The site on riboflavin kinase from a Candidatus Bathyarchaeota archaeon posed a problem of mixed chemistry. Phenylalanines, valines and leucines lay among acidic and basic side chains, so an antibody Fv had to cover a greasy surface while accommodating charges of both signs.

Target sequence: MAERAKTNLKNHDFLTVGNFEKLICVEGRVFSGSGEGAKFTGLPWFKRQIIEVFGFTPYPGTLNLKLDEEGKRLRRVLEVNPTVIASENGYCRGKCFKARLGFIDVVVIIPEVEGYPDDMLEVVAPVNLRESFGLKDGELVVLSIVLE

Starting Fv: VH: DVQLQESGPSLVKPSQTLSLTCSVTGDTKRVKAVSWIRKFPGNRLEYMGYVLKEGLPSYNPSLKSRISITRDTSKNQYYLDLNSVTTEDTATYYCANILLDYWGQGTLVTVSA VL: DIVLTQSPATLSVTPGNSVSLSCRASQSDVEYVHWYQQKSHESPRLLIKYARYRESGIPSRFRGRGRGTRFRLSINSVETEDFGMYFCQQFRSNQATFGGGTKLEIK

Structure prediction before any mutation:
Amino acid sequence: MAERAKTNLKNHDFLTVGNFEKLICVEGRVFSGSGEGAKFTGLPWFKRQIIEVFGFTPYPGTLNLKLDEEGKRLRRVLEVNPTVIASENGYCRGKCFKARLGFIDVVVIIPEVEGYPDDMLEVVAPVNLRESFGLKDGELVVLSIVLE
Amino acid sequence: DVQLQESGPSLVKPSQTLSLTCSVTGDTKRVKAVSWIRKFPGNRLEYMGYVLKEGLPSYNPSLKSRISITRDTSKNQYYLDLNSVTTEDTATYYCANILLDYWGQGTLVTVSA
Amino acid sequence: DIVLTQSPATLSVTPGNSVSLSCRASQSDVEYVHWYQQKSHESPRLLIKYARYRESGIPSRFRGRGRGTRFRLSINSVETEDFGMYFCQQFRSNQATFGGGTKLEIK
């Protein structure tokens, strides 16, 4: 039952990036979150899975995005076919999606925790996105998210 | 208010290295990473690459063997070096904030014997 | 490889009339485009980001729209200050691609 959503995914389970990818664009505004949902991004098991599945070493922490009503609708579309990252001891699994923010390949994460806001996305990247792009709270960004 | 300004030689001989500086002044915290772009005669724009504040560069594959983009954060300066230039490298060179929302004035560089 | 195809290459218009500029992305790249204006002897100026959001200070007569591989920039009631080059642009992993441009000129 709880183990059904626990999977170890490999890079070959994703669509080839570049040629005929189907993408959606999700708009969000940067905000400062509590940090709890992003806490596991520094853990060894999370880091290993991001490297194995998405091919980059994650910078610890997440960029948090607030969604409007259209963003919430699109998030529900994404959640039909998520990639699920397996968790270790005491942490919830996360739905993950390959994406891009400007020049940077990133991963969008929706933690599988009860009560997680329906108007929020978290972004994991190989660099500190706020510092590298000078992003401030309230600033509009757009994620190009890979479907399937 | 932030300003980016390109500087360097306006004339470079073939086979030499073209070296340009992008100086960021004013509200310098608004520019954390810099892109370089050039515009050829005929209005074609070409993205050349970027450098992040941490010093991590990325280059257009067509230029990768010849290009270097670096920075000195203590001076708020970013640098473009393009090796082994030919007349095909004659262009107006721009630096810009990494997301291309703030651009410098541009500097025309002519490559000629 | 991303190709952004802008059309027409040149668009002649009488001030006061409205125009629409086209930018089409190759099918392999369906991200939003950004629109730039470049007047003679000036640097490019960002007008519209993410297909539809005007930058601060851009007049409301500029409107962007589009999704997928087809994007348009509309200029309602063109003013004499609007003449110049217009470029669309997309980000890619570690690169950016520009369209070939549309020259907007007085008829």

All structures and binding outcomes here were computed predictions, not measurements. Numbering runs sequentially along each chain; antibody residues are marked heavy or light, and all others belong to the target.

## Heavy Y50W + light Y50L

Heavy Tyr50 in CDR-H2 rested on target Phe103, and light Tyr50 in CDR-L2 lay across Leu140, Val141 and Val142. The predicted effect of the pair was much weaker binding. The mutant could not be placed reliably, so no contacts showed which mutation was responsible.

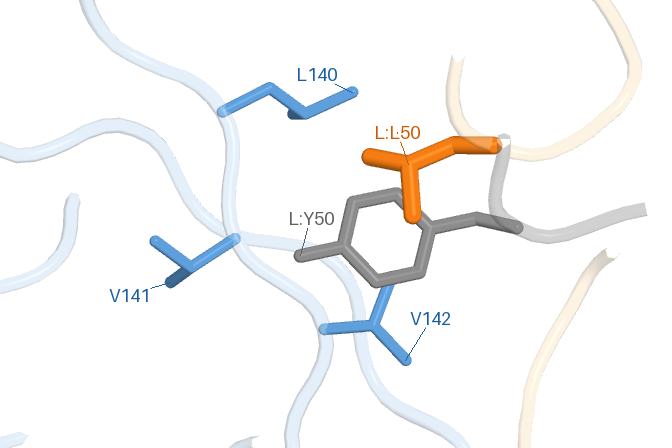
Light Y50L beside target Leu140, Val141 and Val142, with the old side chain gray, the new one orange and target residues blue. In every panel, a dashed line is a polar contact in that particular model; a bond that most other predictions lack is treated as absent in the text.

## Light Y32N + light A96L

Light Tyr32 in CDR-L1 covered target Cys25 and Val142, while light Ala96 in CDR-L3 touched Phe103. Our model estimated that these mutations greatly diminished binding. It found no convincing arrangement of the complex; lost aromatic surface or crowding at Phe103 could have been the cause.

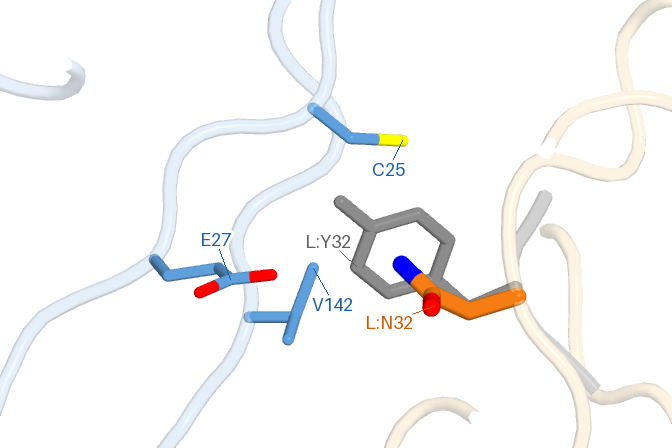
Light Y32N with target Cys25, Glu27 and Val142.

## Heavy K29D + heavy D101E

Neither heavy Lys29 in CDR-H1 nor heavy Asp101 in CDR-H3 made a lasting target contact. The computed binding call was an improvement, and this mutant became the parent sequence.

Heavy Asp29 only grazed Glu131 and Gly134, and heavy Glu101 stayed unengaged. However, heavy Asp27 gained a salt bridge to Lys136, and heavy Arg30 now lay against Lys136 and paired with Glu139, although light Tyr50 lost Val141. Removing a positive charge may have helped CDR-H1 settle beside the target lysine.

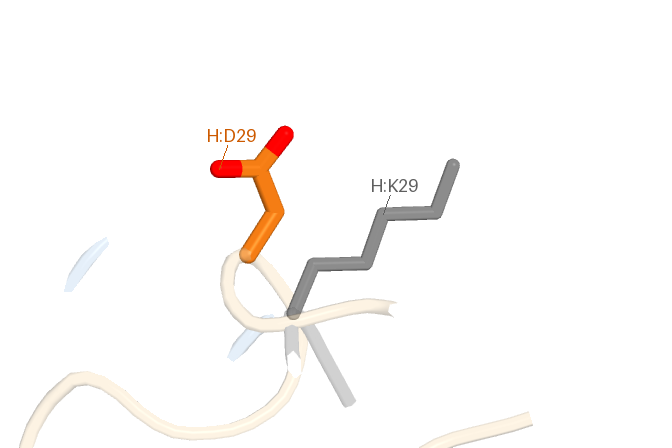
Heavy K29D, with no target residue near enough to draw.

## Heavy R30D + light Y53K

Besides engaging Lys136 and Glu139, heavy Arg30 hydrogen-bonded to the Gly134 backbone. Light Tyr53 in CDR-L2 hydrogen-bonded to Glu27 and leaned on it and Leu140. Set against the parent sequence, the mutant was predicted to be inferior.

Heavy Asp30 paired with Lys136, but heavy Asp27 lost that same partner. Light Lys53 kept Leu140, gave up Glu27 and sat near the like-charged Arg29. Both positions seemed to have made poor electrostatic trades.

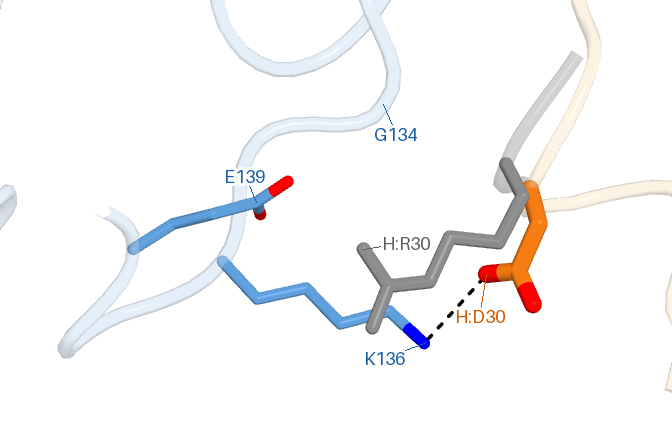
Heavy R30D with target Gly134, Lys136 and Glu139.

## Light Y50W + light F91L

Light Tyr50 contacted target Val142, and light Phe91 in CDR-L3 sat against Gly102 and Phe103. The change badly hurt predicted binding. Both replacements kept those partners, so the contacts did not explain the loss.

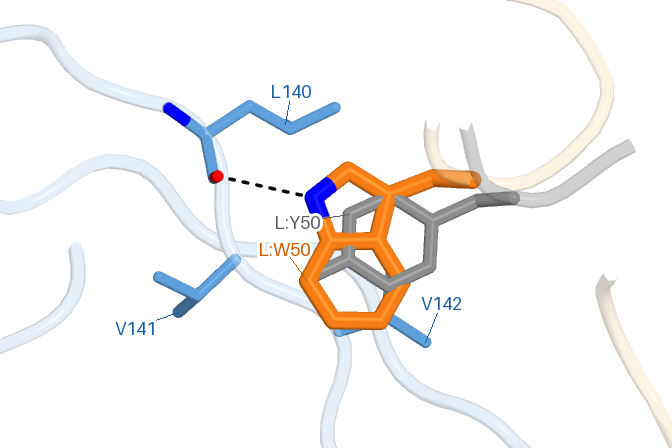
Light Y50W with target Leu140, Val141 and Val142.

## Heavy D27N + light Y50R

Heavy Asp27 in CDR-H1 held its salt bridge to Lys136, and light Tyr50 rested on Val142. The expected effect of mutating both was far weaker binding. No dependable pose emerged. Plausibly, the amide sacrificed an ion pair while the arginine brought charge onto a hydrophobic strand.

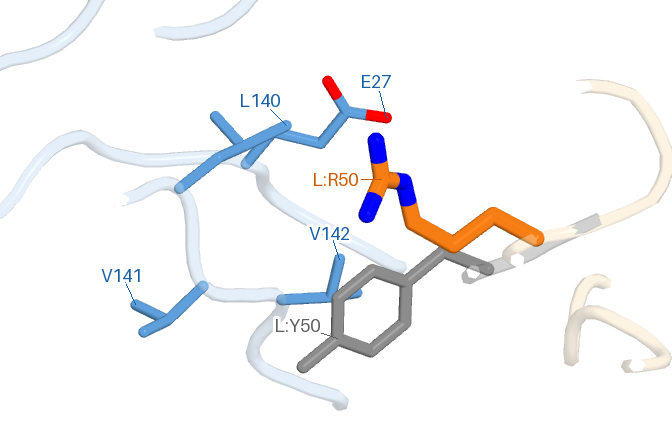
Light Y50R with target Glu27, Leu140, Val141 and Val142.

## Heavy D29S + light V30S

Heavy Asp29 skimmed Glu131 and Gly134, while light Val30 in CDR-L1 had no stable partner at this stage. Our model estimated that binding was essentially unchanged, and the parent sequence was retained.

Heavy Ser29 brushed Gly134 and Lys136, and light Ser30 remained free. New light-chain contacts with Leu23, Arg100 and Asp105 brought no net benefit. Heavy position 29 apparently did not require a negative charge.

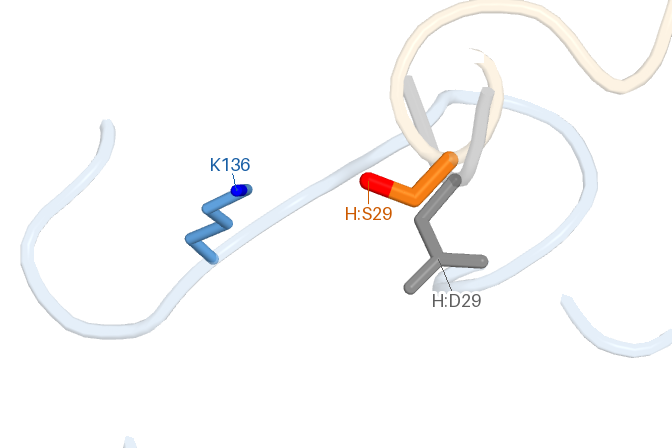
Heavy D29S near target Lys136.

## Light Y53H + light N94P

Light Tyr53 engaged Glu27 and Leu140, and light Asn94 in CDR-L3 just reached Phe103. The binding prediction came out improved, and both mutations were carried forward.

Light His53 preserved the packing and the Glu27 hydrogen bond with a smaller ring, and light Tyr50 regained Val141. Light Pro94 made no consistent contact. A closer CDR-L2 fit or a stiffer CDR-L3 might have accounted for the gain.

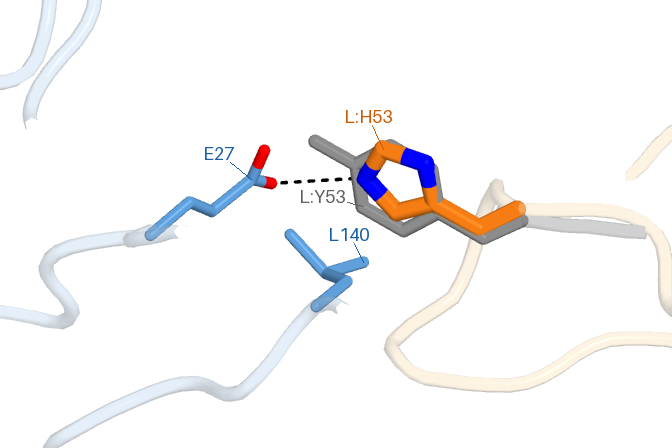
Light Y53H with target Glu27 and Leu140.

## Light R92Y + light A96M

Light Arg92 in CDR-L3 sat near the positive charge of target Arg100, and light Ala96 touched Phe103. Against the parent sequence, this mutant's modelled binding was far inferior.

Light Tyr92 made only glancing contacts with Arg100, Gly102, Val142 and Ser144. Light Met96 met Phe103 and CDR-L1 gained Leu15 and Val17, but heavy Tyr47, heavy Leu52 and heavy Glu54 lost Phe103, Ile104 and Val127, respectively. The methionine may have been too bulky where the two chains met.

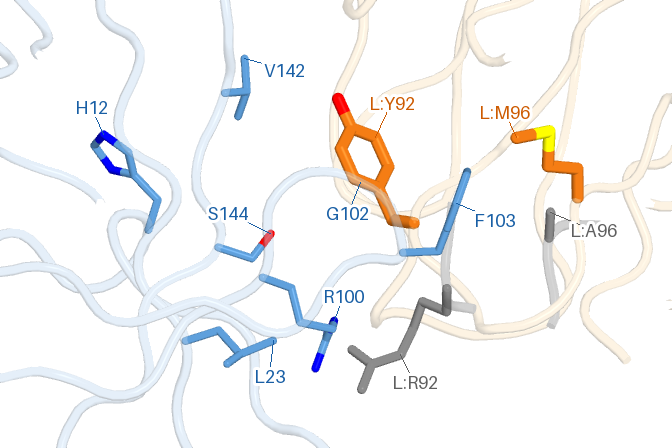
Light R92Y + light A96M among target residues including Arg100, Gly102 and Phe103.

## Heavy L99E + light E31D

Heavy Leu99 in CDR-H3 lay against target Phe133, and light Glu31 in CDR-L1 against Cys25. The change hurt binding in the model. Both contacts survived, and light Asp31 added a hydrogen bond to Ser144. The cost of pressing a carboxylate against a phenyl ring probably outweighed that bond.

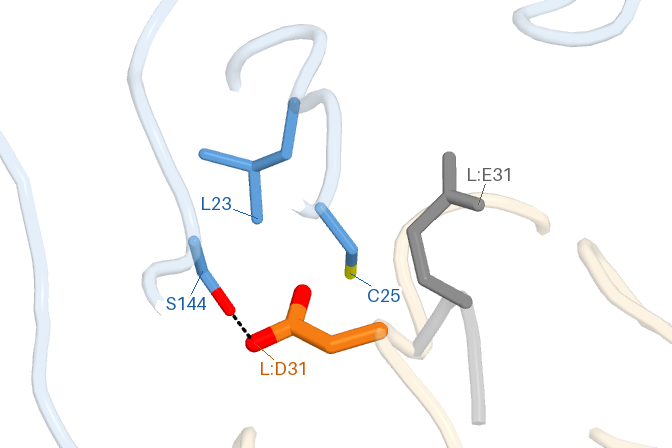
Light E31D with target Leu23, Cys25 and Ser144.

## Light R52N + light R92Q

Light Arg52 in CDR-L2 formed a salt bridge with Glu27, whereas light Arg92 faced Arg100. The predicted effect of neutralizing both was weaker binding. Light Asn52 fell out of steady contact, and light Gln92 scarcely reached Arg100. Losing the ion pair seemingly cost more than any relief of repulsion returned.

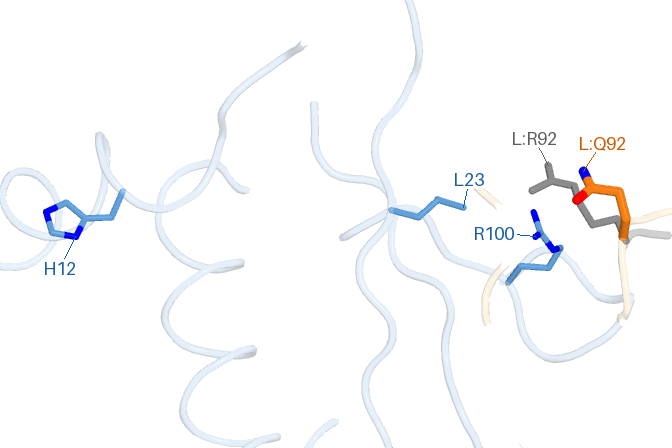
Light R92Q with target His12, Leu23 and Arg100.

## Heavy R30T + light A96F

Heavy Arg30 spanned Gly134, Lys136 and Glu139, and light Ala96 abutted Phe103. Our model estimated that the pair diminished binding.

Heavy Thr30 offered only a hydrogen bond to Lys136, and Glu139 now lay near the acidic heavy Glu101, although heavy Lys32 gained a salt bridge to Glu131. Light Phe96 contacted Phe103 while heavy Tyr47 lost it. Both the missing arginine and the added bulk could have contributed.

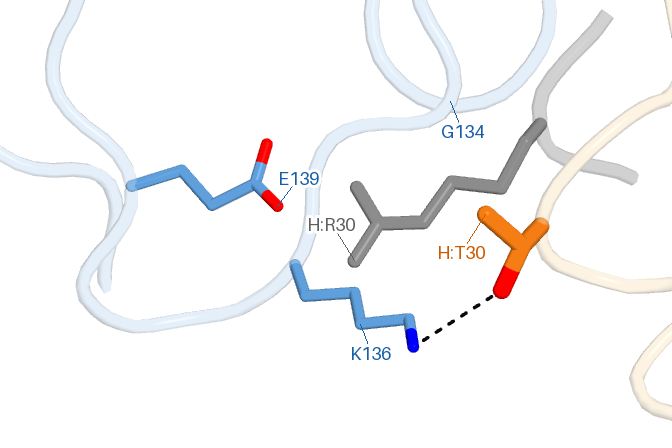
Heavy R30T with target Gly134, Lys136 and Glu139.

## Heavy R30S + light R92G

Heavy Arg30 again started from its network around Glu139, and light Arg92 from beside Arg100. The computed call was greatly weakened binding. Heavy Ser30 merely grazed Gly134 and Lys136, as light Gly92 did Arg100. Serine was presumably too short to replace the network, and glycine may have loosened CDR-L3.

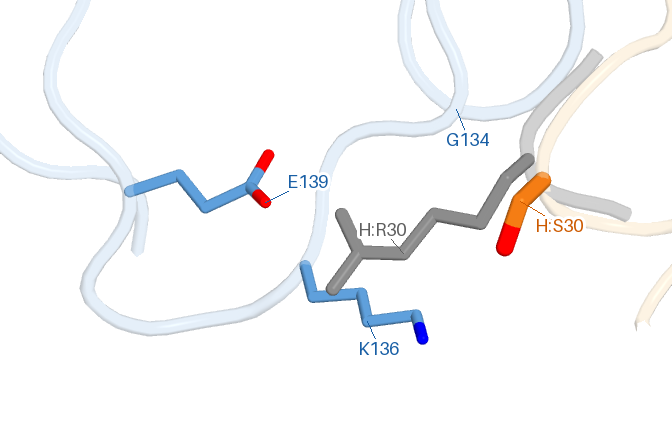
Heavy R30S with target Gly134, Lys136 and Glu139.

## Heavy R30D + light Y50R

Heavy Arg30 held Gly134, Lys136 and Glu139, while light Tyr50 covered Leu140 through Val142. Compared with the parent sequence, the mutant was predicted to bind far less well. Its placement was too uncertain to read contacts from, but each mutation had already appeared in an unfavorable pair.

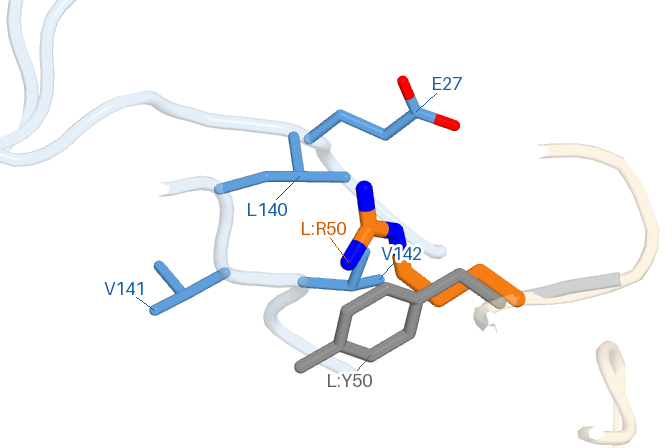
Light Y50R laid onto the parent sequence's pose, with target Glu27, Leu140, Val141 and Val142.

## Light D29V + light R92Y

Light Asp29 in CDR-L1 brushed Glu21 and Leu23, and light Arg92 still neighbored Arg100. The change helped predicted binding, and the mutant became the parent sequence.

The pose shifted. Light Tyr92 settled against Arg100 and made a backbone hydrogen bond with it, while light Val29 had no lasting contact. Light Ser28 and light Val30 picked up Val17 and Leu15, though light Glu31 approached the like-charged Glu27. Replacing repulsion with packing at Arg100 plausibly helped.

The heavy-chain contacts lost with light R92Y + light A96M were lost here too, so they alone could not explain that earlier result. The difference pointed to harm from the methionine, help from the valine, or both.

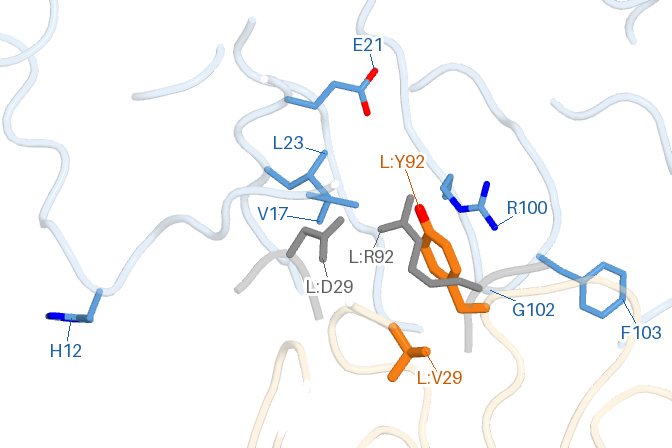
Light D29V + light R92Y among target residues including Val17, Glu21, Leu23 and Arg100.

## Heavy R30E + heavy I98F

Heavy Arg30 retained Gly134, Lys136 and Glu139, and heavy Ile98 in CDR-H3 touched both Phe103 and Phe133. The expected effect of these mutations was weaker binding. Heavy Glu30 paired with Lys136 but lost the other partners, and heavy Phe98 added Ser132 as heavy Ala33 lost it. The larger ring apparently could not compensate for the arginine.

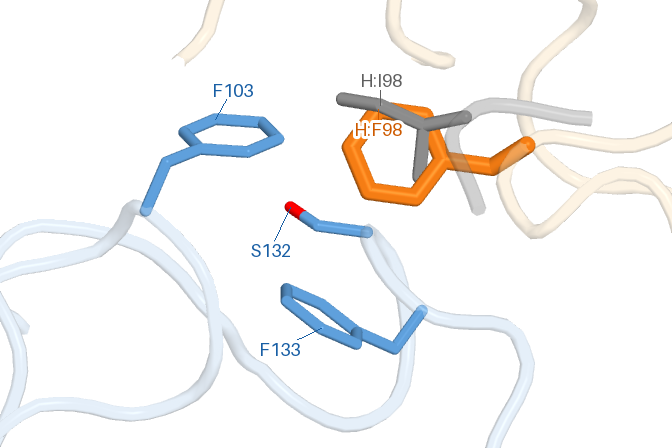
Heavy I98F with target Phe103, Ser132 and Phe133.

## Heavy Y50I + light Y50E

Heavy Tyr50 lay on Phe103, and light Tyr50 on Val141 and Val142. Our model estimated that the pair sharply diminished binding. No trustworthy complex resulted, perhaps because aromatic cover was lost and an acid now faced the valines.

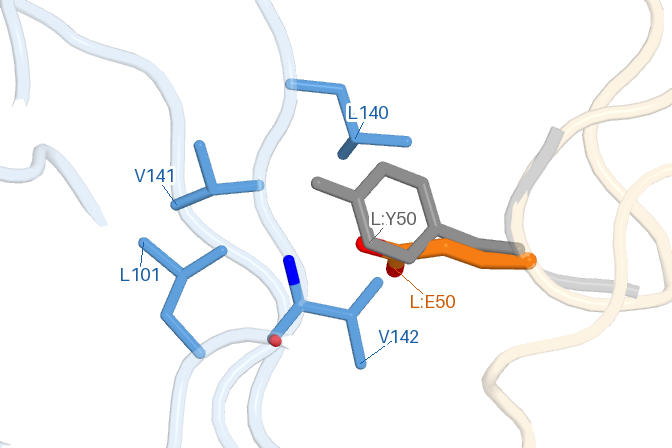
Light Y50E laid onto the parent sequence's pose, with target Leu101, Leu140, Val141 and Val142.

## The resulting design

The best design combined heavy K29D + D101E with light D29V + Y53H + R92Y + N94P. It was predicted to bind far better than the start, with a confidently modelled interface.

Final Fv: VH: DVQLQESGPSLVKPSQTLSLTCSVTGDTDRVKAVSWIRKFPGNRLEYMGYVLKEGLPSYNPSLKSRISITRDTSKNQYYLDLNSVTTEDTATYYCANILLEYWGQGTLVTVSA VL: DIVLTQSPATLSVTPGNSVSLSCRASQSVVEYVHWYQQKSHESPRLLIKYARHRESGIPSRFRGRGRGTRFRLSINSVETEDFGMYFCQQFYSPQATFGGGTKLEIK

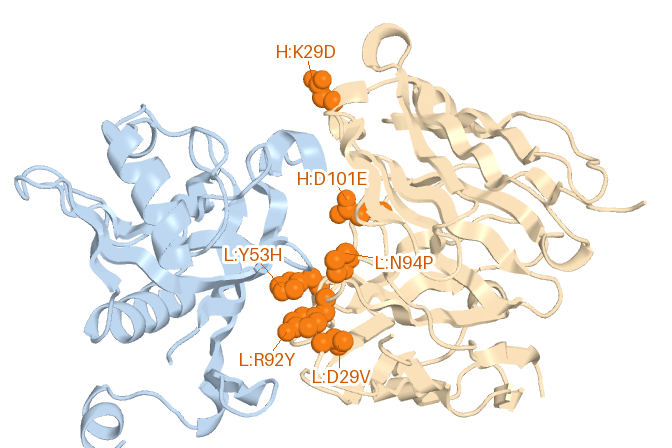
The final complex, with the target pale blue, the binder pale orange and side chains that differ from the start as orange spheres.

Because mutations always came in pairs, preferences at single positions remained inferences. The predictions favored aromatic and aliphatic cover for the hydrophobic center. Heavy Tyr50, heavy Ile98, heavy Leu99, light Phe91 and, in the final pose, light Pro94 gathered around target Phe103 and Phe133, while light Tyr32 and light Tyr50 covered the Val142 strand. Every mutant that replaced light Tyr50 fared far worse, even with tryptophan.

Around that center, they favored matched polar partners: heavy Arg30 reaching Gly134 and Glu139, heavy Asp27 opposite Lys136, and light Arg52 and light His53 at Glu27. Improvements accompanied the removal of positive charge at heavy 29 and, in one pairing, tyrosine at light 92 against Arg100. The predictions argued against shortening heavy Arg30 or reversing its charge, enlarging light Ala96, and placing charged side chains against target Phe133 or the Val142 strand.